Design review: an antibody Fv against ribosomal protein bL21c

The target was large ribosomal subunit protein bL21c from Pelagomonadales.

Target sequence: MKYAVIEIGGKQLLVEEGKYYATNRLPHKAGSSLSLQRILLCNDKGRRLVGHPYIENLESVEIKATVLEHFKDSKITVFKMKPKKKTRWTKGHRQAQTRIMIDKIETKPN

Starting Fv, numbered sequentially along each chain: VH: QVQLQESGPGLVAPSQSLSITCTVSGFSPPYYIDNWVRQPPGKGLEWLGMISTSGETDYNSALKSRLSISKDNSKSQVFLKMNSLHTDDTARYYCARLTPRGRFYWGQGTTLTVSS VL: DIVLTQSPASLSASVGETVTITCRASGNINGRLAWYQQKQGKSPQLLVYYSDRLADGVPSRFSGSGSGTQYSLKINSLQPDDFGSYYCQHHYDSTTTFGGGTKLEIK

Folding the sequences together gives this model.
Amino acid sequence: MKYAVIEIGGKQLLVEEGKYYATNRLPHKAGSSLSLQRILLCNDKGRRLVGHPYIENLESVEIKATVLEHFKDSKITVFKMKPKKKTRWTKGHRQAQTRIMIDKIETKPN
Amino acid sequence: QVQLQESGPGLVAPSQSLSITCTVSGFSPPYYIDNWVRQPPGKGLEWLGMISTSGETDYNSALKSRLSISKDNSKSQVFLKMNSLHTDDTARYYCARLTPRGRFYWGQGTTLTVSS
Amino acid sequence: DIVLTQSPASLSASVGETVTITCRASGNINGRLAWYQQKQGKSPQLLVYYSDRLADGVPSRFSGSGSGTQYSLKINSLQPDDFGSYYCQHHYDSTTTFGGGTKLEIK
């Protein structure tokens, strides 16, 4: 089984090959290819690399992703209570997000 | 398995506009990048542009002023529009969907001839 | 846009020979390169992705290699079915351009 723990967009994600994930907005255009740099753990079919906290030898691990889209998250209702005034305004904030696809998780021999 | 099919006008006069529709069917991953590529007779492949699931576009910089890519997700269709056609735009036009692991699934292509 | 320079533009070879086609990128594409085979009148078919991974169903006599700006496709023991055109394509960014192609013909 291939999986890794990465840090991207200020979030830590447990990722698997061929799966999609959302994180905070990244600066890369849709269609861009990424080599992930902040890797805490990688398991490549039992070949396990563990970072302290990040894997320092990035030549030993390769995790590739594709930026698929940028979007706003589902509406989040912000409710703010004040003692003498209760706001009725429930307009949500939509967090800017980026969807990525994990294309490759691989440890490199030697 | 995702399947793509292009349809277009076949023959168009110079200075006119091209519109080609790519119809997508079959199972597809829910997030993808759709691309347009052309190939002049006897020549190589030329990337034209892309559109993301959310509608973000990017274009070949040499052709950008003449290109527009759009889509209708409810009909599973992607559209290529190119203005101010020249005889040099004669080519086979393909749509292709980028899916997981960097794989493109290609349509069969449709031929456009630009001739007076 | 990243420009891919593919060489040779054409190549003649006999069945059973080994050939190598090269693709040079104008900037570092970090192994994000694919190779396609195209038969006349057909759409391109993926051979290799991420520089050196064979697509499903592709014979092991095909192999890709390279890094940075220099990439190659090697075809061992050419078969009659291998004749056609070959293209490299990068996936480094959203502008996924192609090399100029290599026409492989039977000698």

None of these binders was made or assayed, so every structure and effect on binding is a prediction.

Trial 1. Mutating heavy-chain S to I at position 52 was predicted to be deleterious. The serine in CDR-H2 had only grazed target A30 and L68, and with isoleucine the complex could not be modelled confidently. A branched hydrophobic side chain may have been too bulky here, and the starting Fv remained the working design.

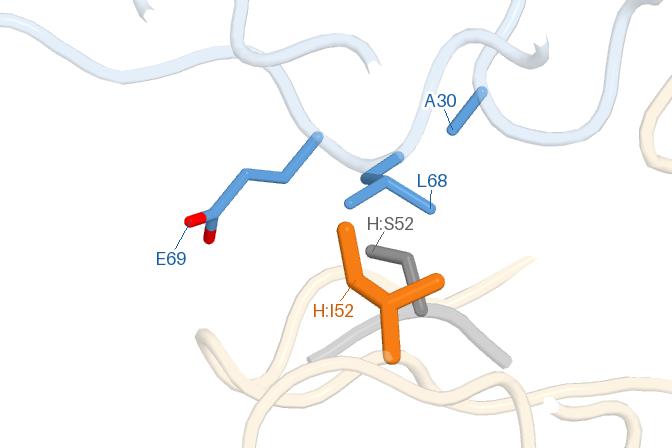
Heavy-chain S to I at position 52, with the old side chain gray, the new one orange and target A30, L68 and E69 blue. Throughout, dashed lines are the polar contacts of just the one model drawn; only those that persist from model to model count as bonds in the text.

Trial 2. With light-chain Y to I at position 50, the Fv was expected to be a stronger binder. The CDR-L2 tyrosine had hydrogen-bonded to target D103 and packed against it. Isoleucine gave up the bond but lay against both D103 and K104, while light-chain R32 gained contact with target K64. The smaller aliphatic group may have let the surrounding loops settle better. This became the working design.

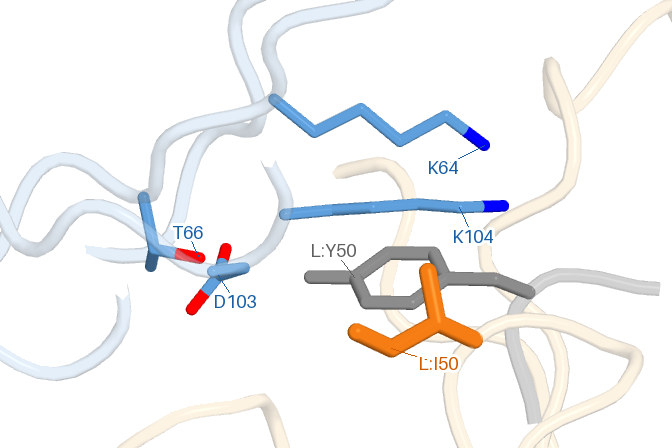
Light-chain Y to I at position 50, near target K64, T66, D103 and K104.

Trial 3. Heavy-chain P to E at position 29 gave what was expected to be a weaker binder. Proline in CDR-H1 had rested against target Y20, which glutamate hardly reached, and heavy-chain Y31 lost its backbone hydrogen bond to Y20 despite gaining contacts with target E69 and R99. The aromatic ring probably suited a rigid nonpolar partner better than a flexible charged one. Proline was retained.

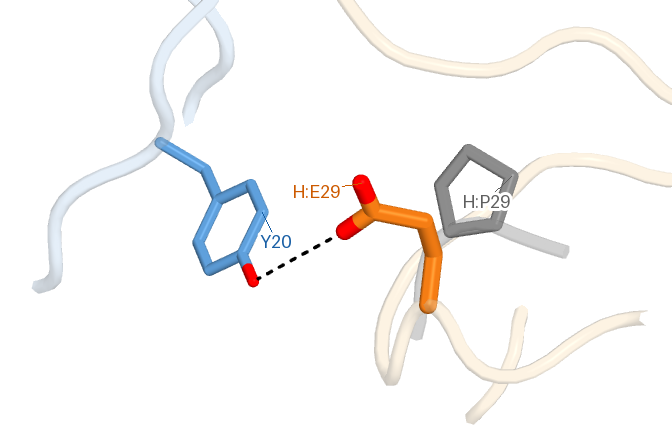
Heavy-chain P to E at position 29, beside target Y20.

Trial 4. Changing heavy-chain T to K at position 99 was predicted to be beneficial. Threonine in CDR-H3 had made no consistent target contact, and lysine only brushed target M101. Neighbouring heavy-chain L98 now packed against M101, although heavy-chain Y31 lost its backbone hydrogen bond to target Y20. The lysine's own contacts did not explain the gain, which may have come from repositioning the loop. The mutation joined the working design.

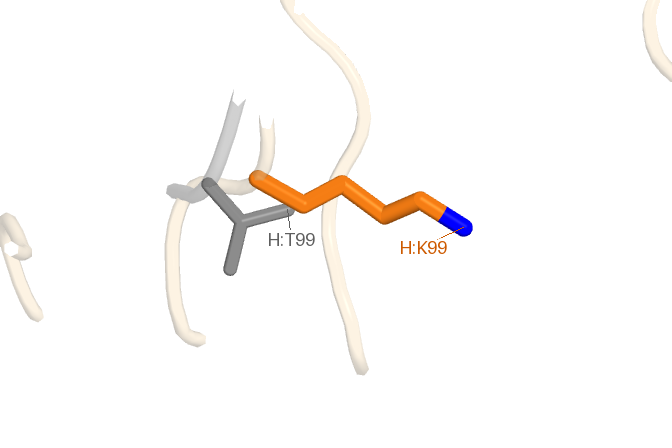
Heavy-chain T to K at position 99, with no target residue close enough to draw.

Trial 5. Three mutations were combined: heavy-chain S to G at position 54, heavy-chain G to N at position 102 and light-chain I to L at position 50. The result was expected to be a stronger binder. Heavy-chain S54 had hydrogen-bonded to target E69 and H70, whereas glycine only skimmed E69. Heavy-chain N102 lightly touched target T66 and D103, where glycine had grazed D103 alone. Light-chain L50 sat loosely by target D103 and K104, giving up isoleucine's packing on K104. Elsewhere, heavy-chain Y31 and P100 gained packing on target L68 and Y20 respectively, and heavy-chain R101 lost a salt bridge to target E17. No single mutation could be credited, and all three were carried forward.

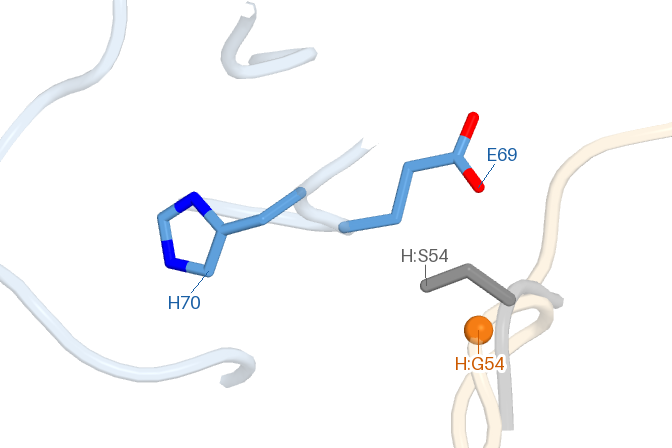
Heavy-chain S to G at position 54, near target E69 and H70.

Trial 6. The mutation of heavy-chain P to Y at position 100 was predicted to be strongly deleterious. Proline in CDR-H3 had fitted against target G18, Y20 and M101, but tyrosine kept only G18 and M101. Heavy-chain P29 also came away from target Y20, and heavy-chain Y31 from target L68. The larger ring, or the loss of proline's backbone constraint, probably disturbed the whole patch. The working design was unchanged.

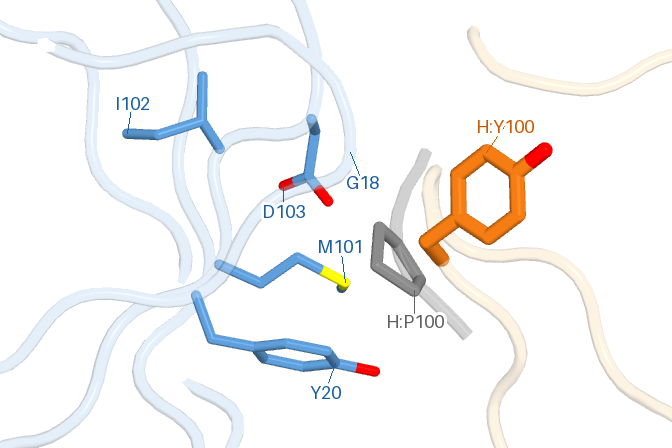
Heavy-chain P to Y at position 100, with target G18, Y20, M101, I102 and D103.

Trial 7. A weaker binder was expected from light-chain Y to T at position 92. The CDR-L3 tyrosine had hydrogen-bonded to target S33 through its backbone, and threonine still bonded to S33. A few contacts formed elsewhere, but light-chain N30 lost its backbone hydrogen bond to target K64, and light-chain R32 stopped packing on target S33. This suggested that tyrosine helped support the adjacent CDR-L1 loop, and it stayed.

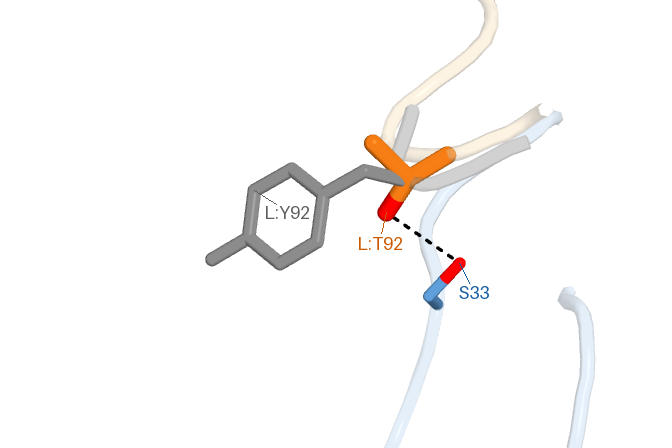
Light-chain Y to T at position 92, beside target S33.

Trial 8. Light-chain S to E at position 94 was expected to make a much weaker binder. Serine in CDR-L3 had nestled against target G31, joined to it by a hydrogen bond between the two backbones. Glutamate lost both contacts and lay against target K29 and S32, with no salt bridge to the lysine. Light-chain R32 also lost its hydrogen bond to target T66. Such a close backbone approach likely needed a small side chain, and the mutation was dropped.

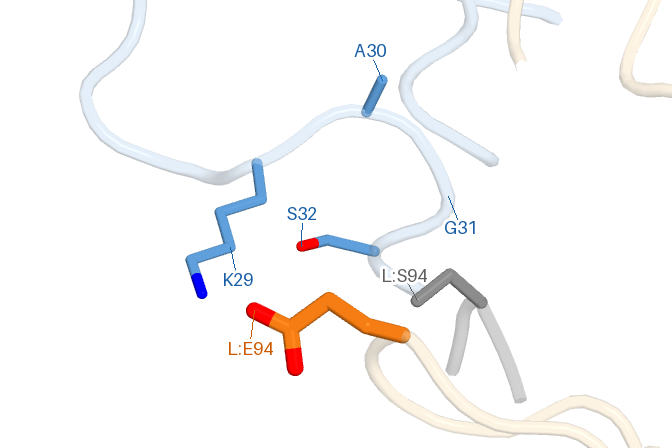
Light-chain S to E at position 94, alongside target K29, A30, G31 and S32.

Trial 9. For heavy-chain E to S at position 56, the predicted effect was neutral. The CDR-H2 glutamate had packed against target A30 and hydrogen-bonded to its backbone, while serine made only a glancing contact. Light-chain L50 gained packing on target K104. Neither the charge nor the hydrogen bond appeared essential, but the working design kept glutamate.

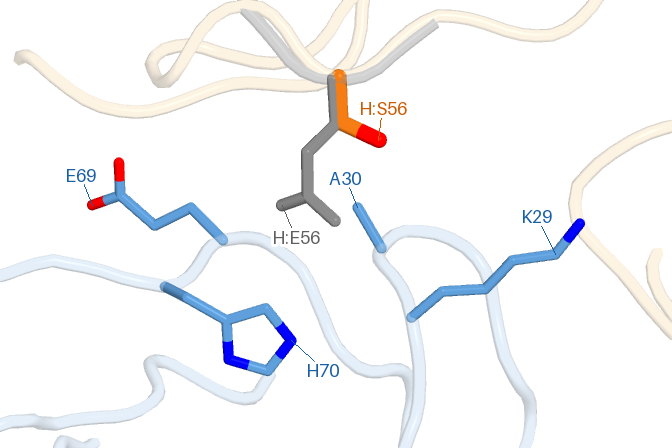
Heavy-chain E to S at position 56, near target K29, A30, E69 and H70.

Trial 10. Light-chain L to Y at position 50, which restored the starting residue, was predicted to be strongly deleterious. Leucine had only brushed target D103 and K104, whereas tyrosine pressed against both and against K64. However, heavy-chain R101 lost its packing on target E17 and D103, while regaining the E17 salt bridge, and heavy-chain Y31 left target L68. In line with trial 2, the ring may have crowded its neighbours. Leucine was kept.

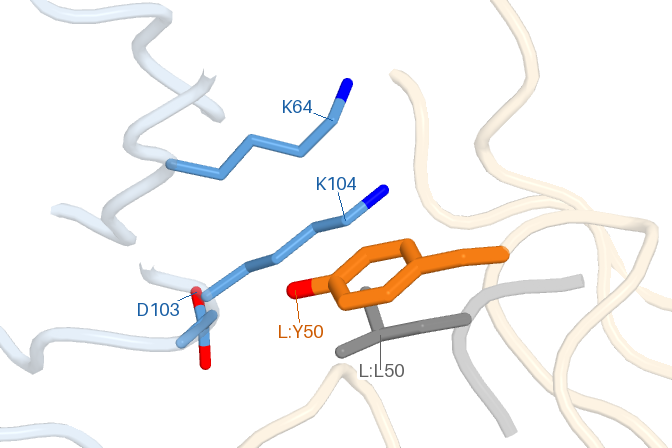
Light-chain L to Y at position 50, with target K64, D103 and K104.

Trial 11. Mutating heavy-chain Y to L at position 32 was predicted to be neutral. Tyrosine in CDR-H1 had just reached target L68. Leucine packed against both Y20 and L68, and heavy-chain R101 formed its salt bridge to target E17. Leucine was a plausible match for this nonpolar surface, but the added contacts brought no clear gain, and it was not adopted.

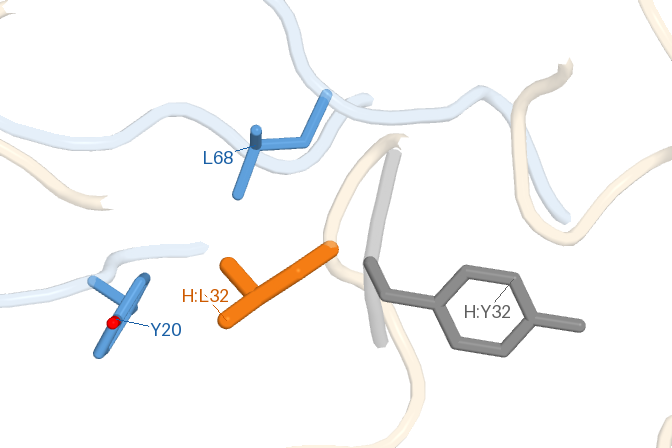
Heavy-chain Y to L at position 32, beside target Y20 and L68.

Trial 12. The Fv with heavy-chain E to L at position 56 was expected to be a far weaker binder. Glutamate had bonded to the backbone of target A30, but leucine yielded no reliable model of the complex. Since serine had been tolerated, the likelier problem was a bulky hydrophobic group in a polar setting, rather than the missing charge. Glutamate remained.

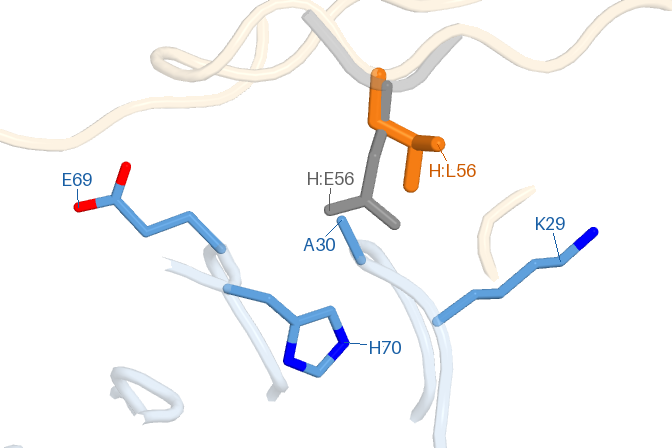
Heavy-chain E to L at position 56, near target K29, A30, E69 and H70.

Trial 13. Heavy-chain I to Y at position 33, heavy-chain L to A at position 98 and light-chain Y to F at position 92 were together predicted to be strongly deleterious. Heavy-chain I33 had packed against target A30 and L68, and heavy-chain L98 against target M101; neither replacement held a consistent contact. Light-chain F92 rested on target S33 without the earlier backbone hydrogen bond. Heavy-chain M50 and E56 also lost their packing on target A30. Lost nonpolar contact was a likely cause, though the mutations could not be separated. None was kept.

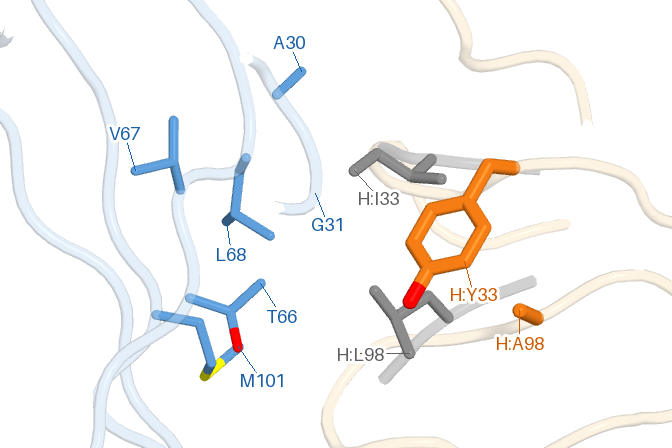
Heavy-chain I to Y at position 33 and L to A at position 98, with target A30, G31, T66, V67, L68 and M101.

Trial 14. A much weaker binder was expected with heavy-chain P to L at position 100. Leucine preserved proline's contacts with target Y20 and M101 but not G18. Heavy-chain L98 lost target M101, heavy-chain Y31 lost target L68, and heavy-chain R101 lost its backbone hydrogen bond to target D103. Taken with trial 6, this suggested that proline's compact shape and rigidity mattered beyond hydrophobicity. Proline stayed in place.

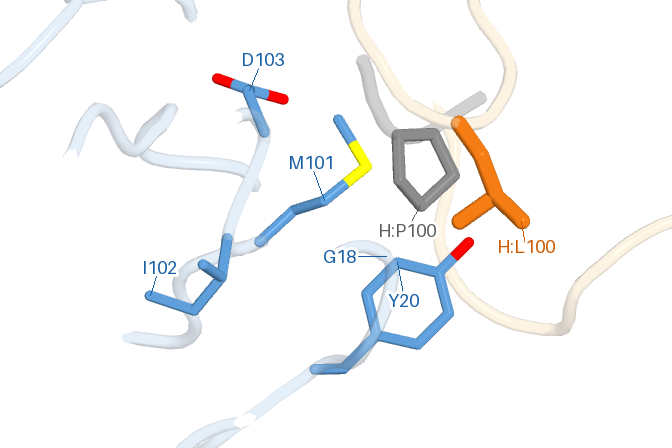
Heavy-chain P to L at position 100, with target G18, Y20, M101, I102 and D103.

Trial 15. Heavy-chain S to I at position 52, now applied to the updated working design, was predicted to be strongly deleterious. Serine had again lain just within reach of target A30 and L68, and isoleucine again left the binding pose uncertain. The repeat supported the idea that space here was limited, and serine was retained.

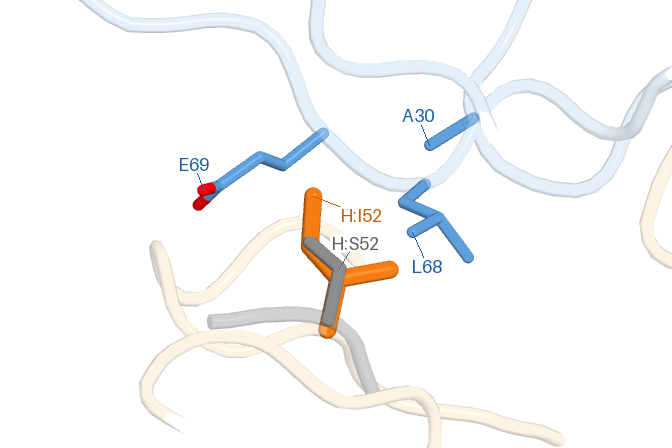
Heavy-chain S to I at position 52, near target A30, L68 and E69.

The best design overall was the working design from trial 5. It differed from the start by heavy-chain S to G at position 54, T to K at position 99 and G to N at position 102, and light-chain Y to L at position 50. It was expected to be a much stronger binder than the starting Fv, and its interface was modelled with confidence.

Final sequence: VH: QVQLQESGPGLVAPSQSLSITCTVSGFSPPYYIDNWVRQPPGKGLEWLGMISTGGETDYNSALKSRLSISKDNSKSQVFLKMNSLHTDDTARYYCARLKPRNRFYWGQGTTLTVSS VL: DIVLTQSPASLSASVGETVTITCRASGNINGRLAWYQQKQGKSPQLLVYLSDRLADGVPSRFSGSGSGTQYSLKINSLQPDDFGSYYCQHHYDSTTTFGGGTKLEIK

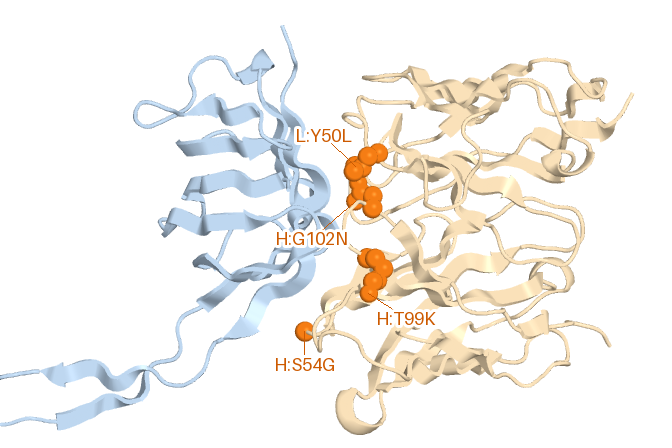
The whole final complex, with the target pale blue, the binder pale orange and side chains that differ from the start as orange spheres.

On this target, the predictions favored nonpolar packing over Y20, A30, L68 and M101, supplied by heavy-chain P29, Y31, I33, M50, L98 and P100. Proline was preferred at heavy-chain positions 29 and 100, and lysine over threonine at 99. Polar contacts bordered this surface: heavy-chain D58 paired with target K29, light-chain R32 with target D103, and light-chain R53 with target E17 and E106, while light-chain N30 bonded to target S35 and K64. These polar residues were never varied, so their importance was only inferred.

The predictions also favored a small residue at light-chain position 94 for backbone pairing with target G31, tyrosine over threonine at light-chain position 92 beside target S33, and an aliphatic residue at light-chain position 50. Heavy-chain position 52 was better left as serine, and 56 accepted either glutamate or serine. The things to avoid were branched hydrophobic side chains at those two CDR-H2 positions, tyrosine at light-chain position 50, glutamate at heavy-chain position 29 or light-chain position 94, and larger residues in place of heavy-chain P100.